Interviewer: The target is a Surface-adhesin protein E-like domain-containing protein from Comamonadaceae.

Target sequence: MLRVSLFLALALSGSAAMADWIKVAEASEGKVSHYIDPATLRRMGSLMQVVTLTDYQQAQAISETQRFMSVKMQDEFNCATRSGRHLSLVALAGNMGTGSIVASESAAAPERAIVAGTADEEMWKHVCGEK

Starting minibinder: DIYLIIFEIQFIKKLAPDMPDDIVTEKAEKFYEILKENPLADFDDLVDAFFDVLDEDGGISAADATDEEREKVKKLIIQVRILMTVMRHEKINQ

This is the structural model for those sequences.
Amino acid sequence: MLRVSLFLALALSGSAAMADWIKVAEASEGKVSHYIDPATLRRMGSLMQVVTLTDYQQAQAISETQRFMSVKMQDEFNCATRSGRHLSLVALAGNMGTGSIVASESAAAPERAIVAGTADEEMWKHVCGEK
Amino acid sequence: DIYLIIFEIQFIKKLAPDMPDDIVTEKAEKFYEILKENPLADFDDLVDAFFDVLDEDGGISAADATDEEREKVKKLIIQVRILMTVMRHEKINQ
């Protein structure tokens, strides 16, 4: 419990300027890029937790007045079941995890199956070390 | 997206535990379509729409919702919208 809370706090602190992002996937003709921070990888049995970043060339709208350019996430991938979920997220006004926090969520999203041929699969393959 | 509708169903069941499951599913689907059709709508309008959808079949009306309940719905809306964007279901172009 304490370890999970501490990990989430570090992931959401906005310290992205010191991260060494590795690009894992691009989609939408390069308009969306997906990264991991390999220094944050943690294995817990079949589960892999990692901080990821999604970066957009074009602003993404939440509402008429709130927009973001990037999202940092604490992700959990299940390497045994080929599934994943977002444990928390922070949407940021700037590219590459910079700028002010526009929105945050600490409640985990539902688990999802990893679909073949998608950016999600490339992230899962990279994190799970296969296949 | 079925995952996001399931997320809404779970939320509605917590908020209105006496609502029949088939009605909860209908409401979750209806509100998901409202979110899809109104990507730039103001949060307060979307919160009102959420309660209006529930009120059609005996849910909590917008007028009777507490500030705490309204804030929870706003957080749901934000989370669903961000997740709609970042689910990474897009096909790889390269």

Designer: All structures and binding effects here come from computation, not measurement.

Interviewer: Suppose the binder gets Leu40Ile/Ile82Val/Leu83Tyr. What happens to binding?

Designer: Predicted binding decreases, so the parent sequence stays. Originally, binder Leu40 makes a backbone hydrogen bond with target Glu64, while Ile82 and Leu83 in helix 4 meet the target's Ile62, Val71, His86 and Leu89. The variant has no reliable placement, and no single mutation can be blamed.

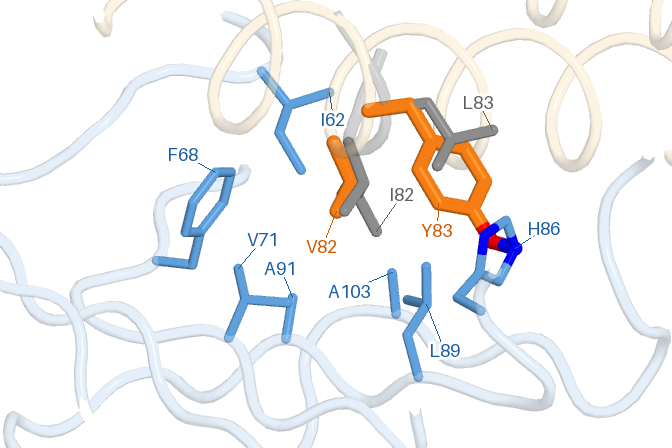
Ile82Val and Leu83Tyr near target Ile62, Val71, His86 and Leu89, with old side chains gray, new ones orange and target residues blue. These views use one predicted model apiece and draw its polar contacts as dashes; some don't hold up in repeat predictions, and the text doesn't count them.

Interviewer: Is Tyr3Asn/Phe7Gln/Phe43His favourable or unfavourable?

Designer: Neither; it is predicted to be neutral and isn't kept. In helix 1, the binder's Asn3 and Gln7 still touch target Arg112 and Pro110, though a hydrogen bond to Ala113 goes. In helix 3, His43 keeps target Ile62 but loses Ser63. Polar replacements seem tolerable here.

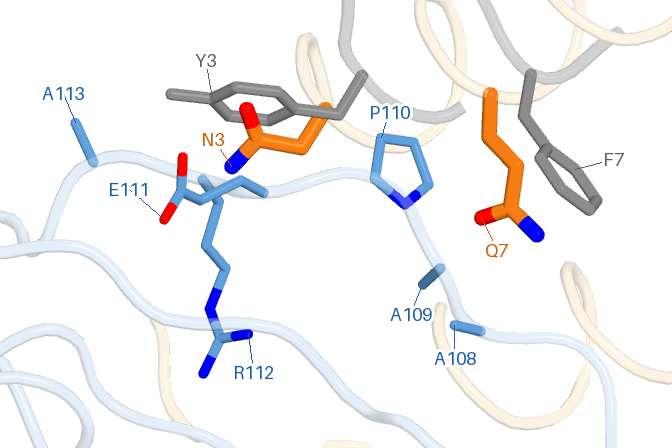
Tyr3Asn and Phe7Gln beside target Pro110, Arg112 and Ala113.

Interviewer: With Leu40Ile alone, does the binder become less sticky?

Designer: No, it models as about equally sticky, and we keep the parent sequence. This loop position loses its backbone hydrogen bond and only grazes target Glu64, suggesting that bond is dispensable.

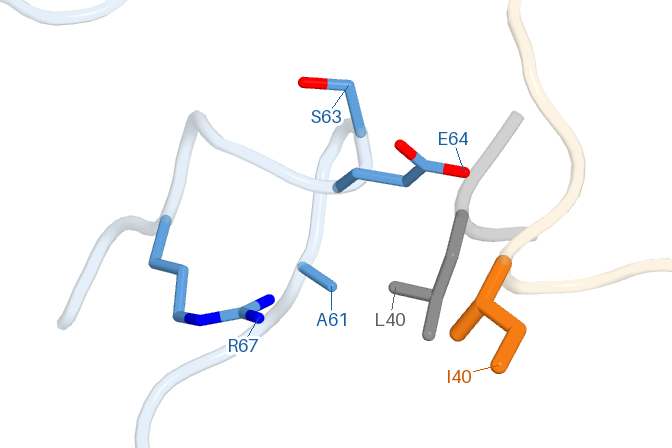
Leu40Ile near target Ser63 and Glu64.

Interviewer: Would you expect Ile82His to destabilise the complex?

Designer: Yes, the prediction is a less stable complex, so it is dropped. Binder Ile82 nestles against target Ile62, Val71 and Leu89; with histidine, no dependable binding arrangement emerges. A rigid, polar ring probably fits that greasy patch poorly.

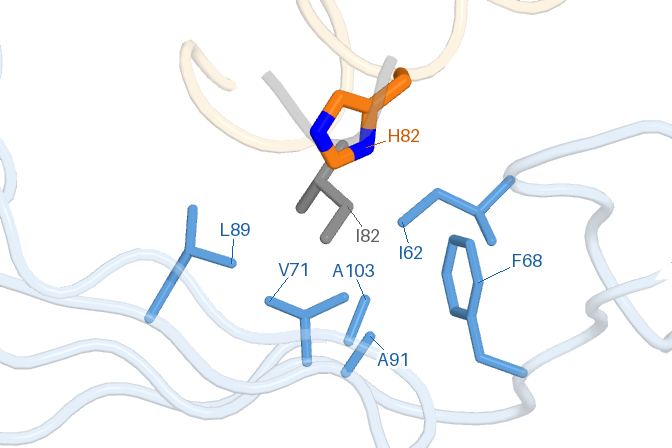
Ile82His among target Ile62, Val71 and Leu89.

Interviewer: What does His89Leu do to binding?

Designer: Predicted binding stays put, as does the parent sequence. Either side chain in this binder loop merely brushes the target around Thr118. The binder shifts, gaining contacts with target Ala59 and Ala61 while losing Pro110 and Glu105.

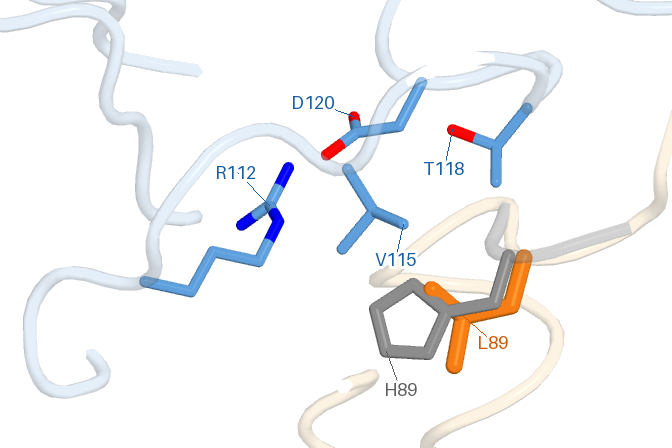
His89Leu near target Arg112, Val115, Thr118 and Asp120.

Interviewer: Would you call Phe7Trp/Leu83Thr/Met87Phe favourable or unfavourable?

Designer: It looks neutral in the prediction and is left behind. Binder Trp7 spreads across target Ala107 through Pro110, but the small Thr83 gives up Leu89 and Ala109 and hardly reaches His86. Phe87 rests on target Arg112, as methionine does. Gains and losses may cancel.

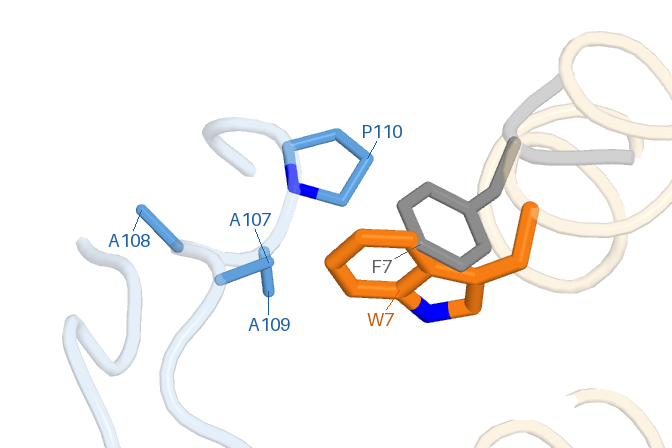
Phe7Trp against target Ala107, Ala108, Ala109 and Pro110.

Interviewer: Does Ile82Ser/Val86Leu/His89Gln make the binder less sticky?

Designer: No, computed stickiness is similar, so the parent sequence stands. Binder Ser82 trades hydrophobic packing for a hydrogen bond to the backbone of target Ala61. Leu86 keeps target Val71 and swaps Met73 for Leu89, perhaps partly replacing the isoleucine, while Gln89 stays peripheral. The binder also shifts, so this says little about serine alone.

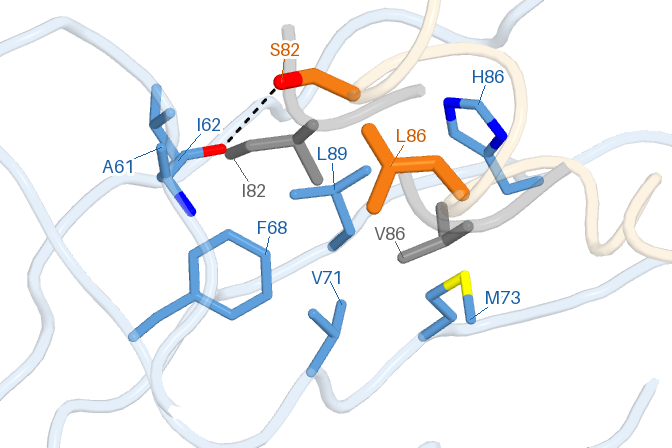
Val86Leu and Ile82Ser near target Ala61, Val71, Met73 and Leu89.

Interviewer: Is Gln79Ile likely to destabilise the complex?

Designer: No, it is predicted to stabilise it, and this becomes the parent sequence. Binder Gln79, in helix 4, touches target Glu105 and hydrogen-bonds to the Ala107 backbone. Isoleucine gives up that bond, keeps Glu105 and reaches Leu89, plausibly extending the hydrophobic contact. Binder Ile78 also picks up target Ile62.

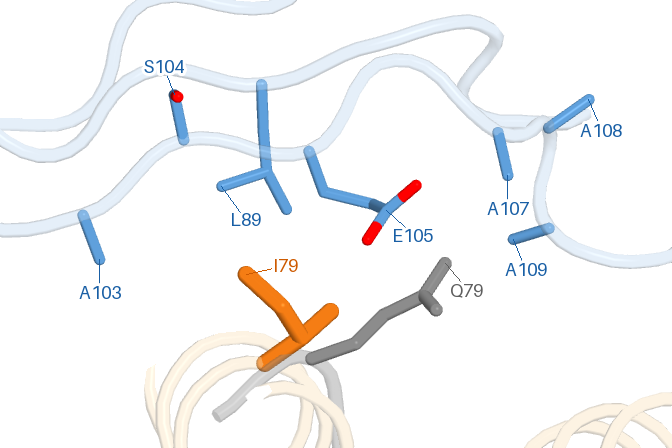
Gln79Ile beside target Leu89, Glu105 and Ala107.

Interviewer: If we introduce Lys75Ser, what happens to binding?

Designer: Modelled binding barely moves, so lysine stays. It only skims target Ser104 and Glu105 from helix 4, and serine makes no lasting contact, so there is apparently little to lose.

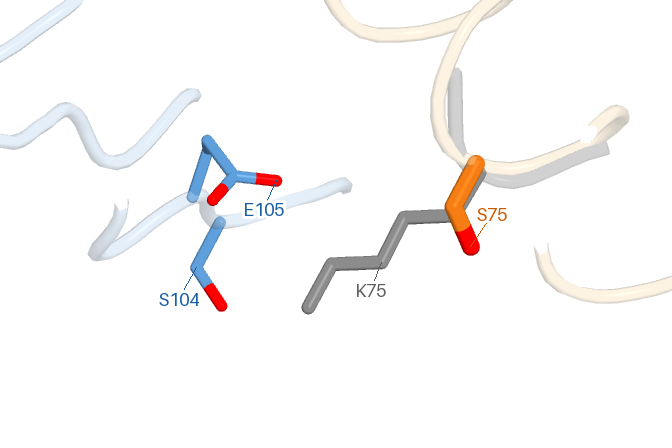
Lys75Ser near target Ser104 and Glu105.

Interviewer: Is Phe7Asp favourable or unfavourable?

Designer: Neither, by prediction, and it isn't adopted. The binder's phenylalanine lies against target Ala109 and Pro110, which aspartate scarcely touches. Binder Gln10 now meets Pro110, possibly compensating.

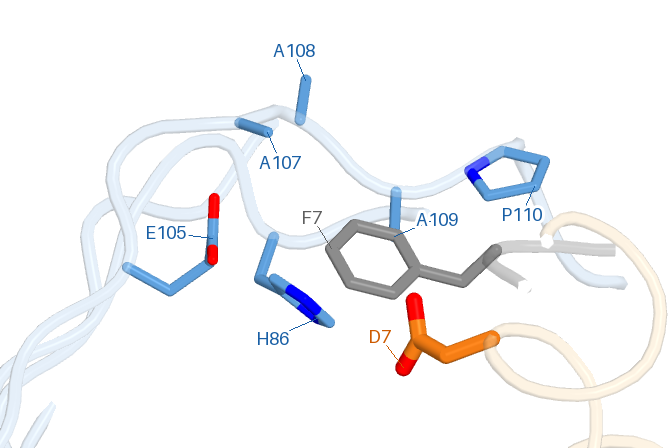
Phe7Asp near target His86, Ala109 and Pro110.

Interviewer: With Ile79Glu, is the binder less sticky?

Designer: No, it is expected to stick about as well, and isoleucine remains. Glutamate retains the contacts with target Leu89 and Glu105 and adds a hydrogen bond to His86. That may offset placing its negative charge near Glu105.

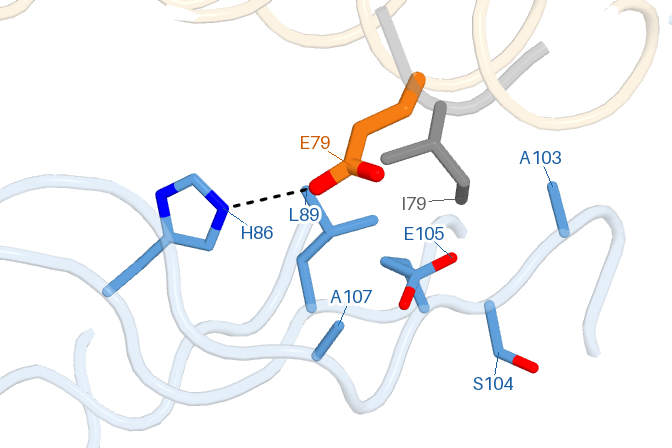
Ile79Glu among target His86, Leu89 and Glu105.

Interviewer: Would you expect Tyr3Trp/Phe7Tyr/Leu83Tyr to destabilise the complex?

Designer: No, the modelled complex is much more stable, and all three mutations enter the parent sequence. Binder Trp3 adds target His86 and Ala109 to the existing Arg112 contact. Tyr7 keeps Ala109 and Pro110, and Tyr83 adds Met73 to His86 and Leu89. The larger rings probably cover this surface more fully, though the credit can't be divided. Leu83Tyr also appears in the first round's weaker variant, so its context seems to matter.

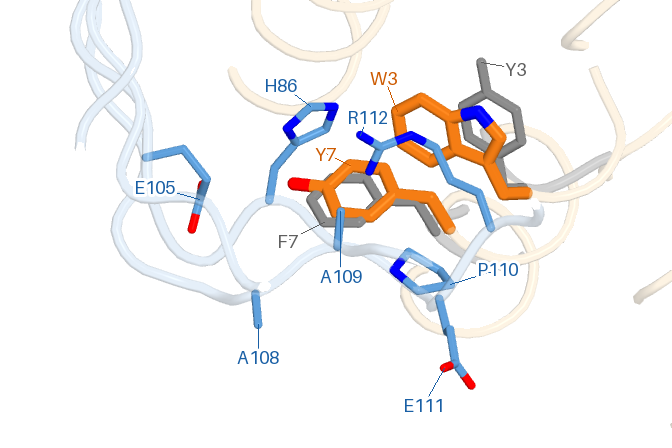
Tyr3Trp and Phe7Tyr beside target His86, Ala109, Pro110 and Arg112.

Interviewer: What happens to binding with Leu40Ala?

Designer: It holds steady in the prediction, and leucine is retained. Binder Leu40 now leans on target Ala61 and Ser63, whereas alanine has no consistent partner. Those contacts appear to contribute little.

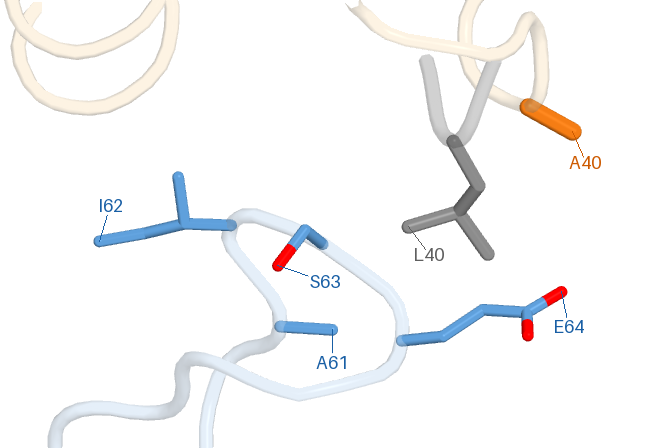
Leu40Ala near target Ala61 and Ser63.

Interviewer: Is Phe43Ile favourable or unfavourable?

Designer: Favourable, according to the prediction, and it joins the parent sequence. Binder Phe43 touches target Ile62 and Ser63, while isoleucine touches only Ser63. The contacts don't explain the gain.

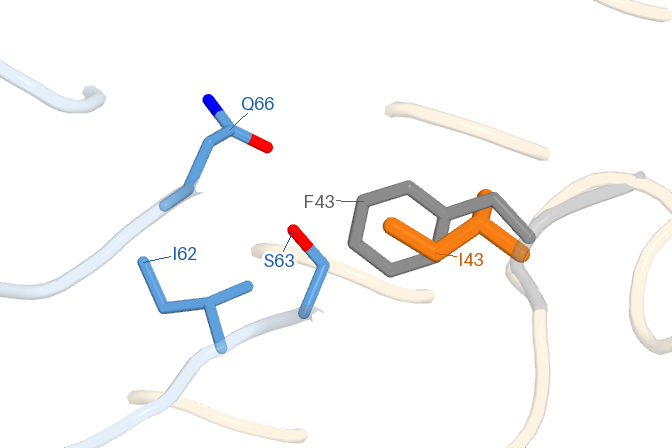
Phe43Ile beside target Ile62 and Ser63.

Interviewer: Does Ile82Tyr leave the binder less sticky?

Designer: Yes, far less sticky in the model, so it is rejected. Tyrosine keeps target Ile62 and Phe68 but loses Val71 and Leu89. The binder shifts, and its Trp3 comes away from target His86 and Ala109. As with histidine, a ring seems too bulky for this spot.

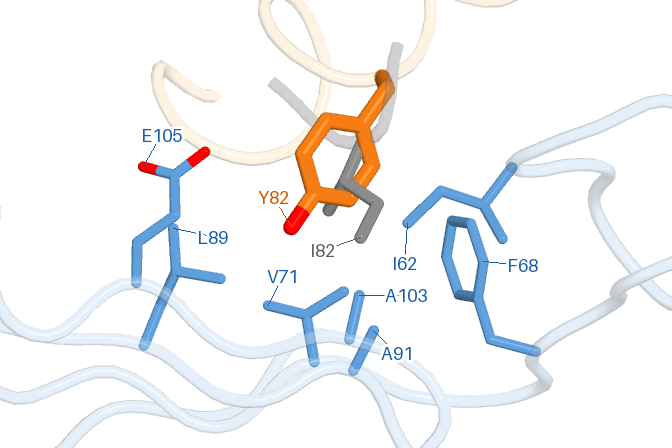
Ile82Tyr among target Ile62, Phe68, Val71 and Leu89.

Interviewer: Would Trp3Tyr/Tyr7Trp/Arg88Lys destabilise the complex?

Designer: Yes, predicted stability falls, and the parent sequence is unchanged. Binder Tyr3 loses target His86 and Ala109, although Trp7 reaches Glu105 and Ala109. The binder's loop residue Arg88 forms salt bridges with target Asp75 and Asp120 and hydrogen bonds with Thr52 and the backbone of Ala119 and Asp120. Lysine holds none of these despite its matching charge, perhaps because it lacks arginine's broad hydrogen-bonding group. That is a plausible cause, but this round doesn't isolate it.

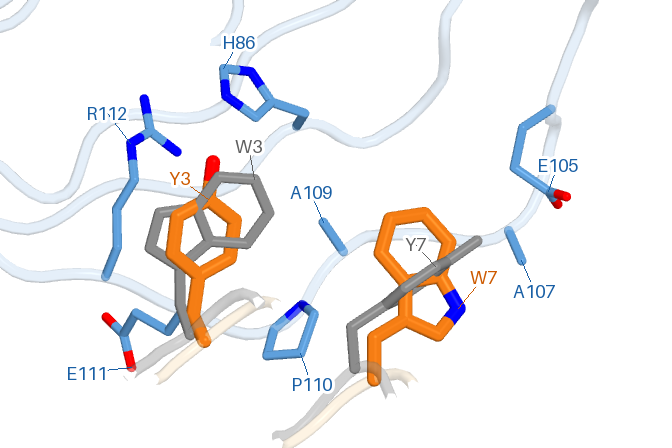
Trp3Tyr and Tyr7Trp near target His86, Glu105, Ala109, Pro110 and Arg112.

Interviewer: And if we introduce Tyr7His?

Designer: Computed binding decreases, so tyrosine stays. Both rings touch target Pro110. Elsewhere, contacts with target Ala61 and Glu26 disappear while others form. The cause is unclear, especially since earlier parent sequences tolerate glutamine or aspartate here.

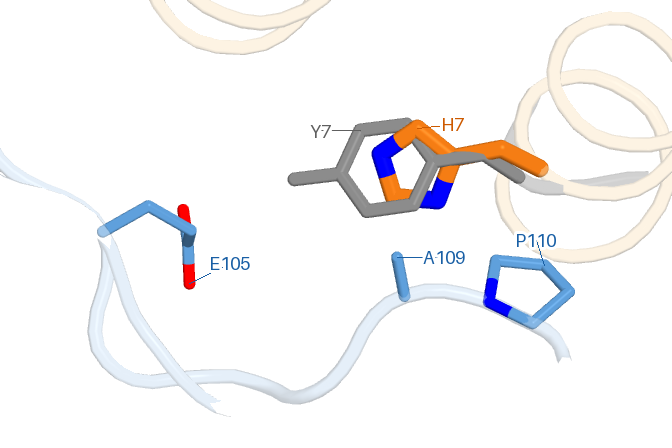
Tyr7His near target Glu105, Ala109 and Pro110.

Interviewer: Which design comes out best overall?

Designer: The one carrying Tyr3Trp/Phe7Tyr/Phe43Ile/Gln79Ile/Leu83Tyr. It is predicted to bind far better than the start, with a confidently modelled interface.

Final minibinder: DIWLIIYEIQFIKKLAPDMPDDIVTEKAEKFYEILKENPLADIDDLVDAFFDVLDEDGGISAADATDEEREKVKKLIIIVRIYMTVMRHEKINQ

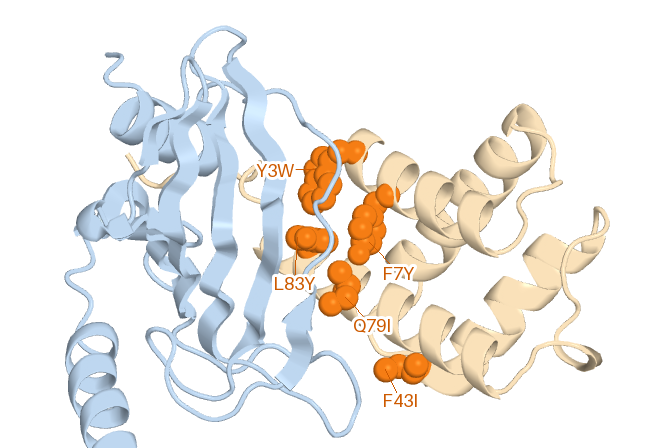
The whole final complex, with the target pale blue, the binder pale orange and side chains that differ from the start as orange spheres.

Interviewer: So what does this target want from a binder?

Designer: The predictions favour hydrophobic packing from helix 4 onto the target's strands around Val71, Met73 and Leu89. That means a compact aliphatic residue, isoleucine, at binder position 82, supported by Val86, and isoleucine over glutamine at 79, where glutamate does about as well. They favour the aromatic combination of Trp3, Tyr7 and Tyr83 across target His86 through Leu89 and the Pro110 loop, and isoleucine over phenylalanine at binder position 43.

Binder Arg88 looks worth preserving for its salt bridges to target Asp75 and Asp120, though it is never changed alone. Binder positions 40, 75 and 89 appear forgiving. The predictions argue against histidine at 7 in the final design and, most clearly, against ring side chains at 82.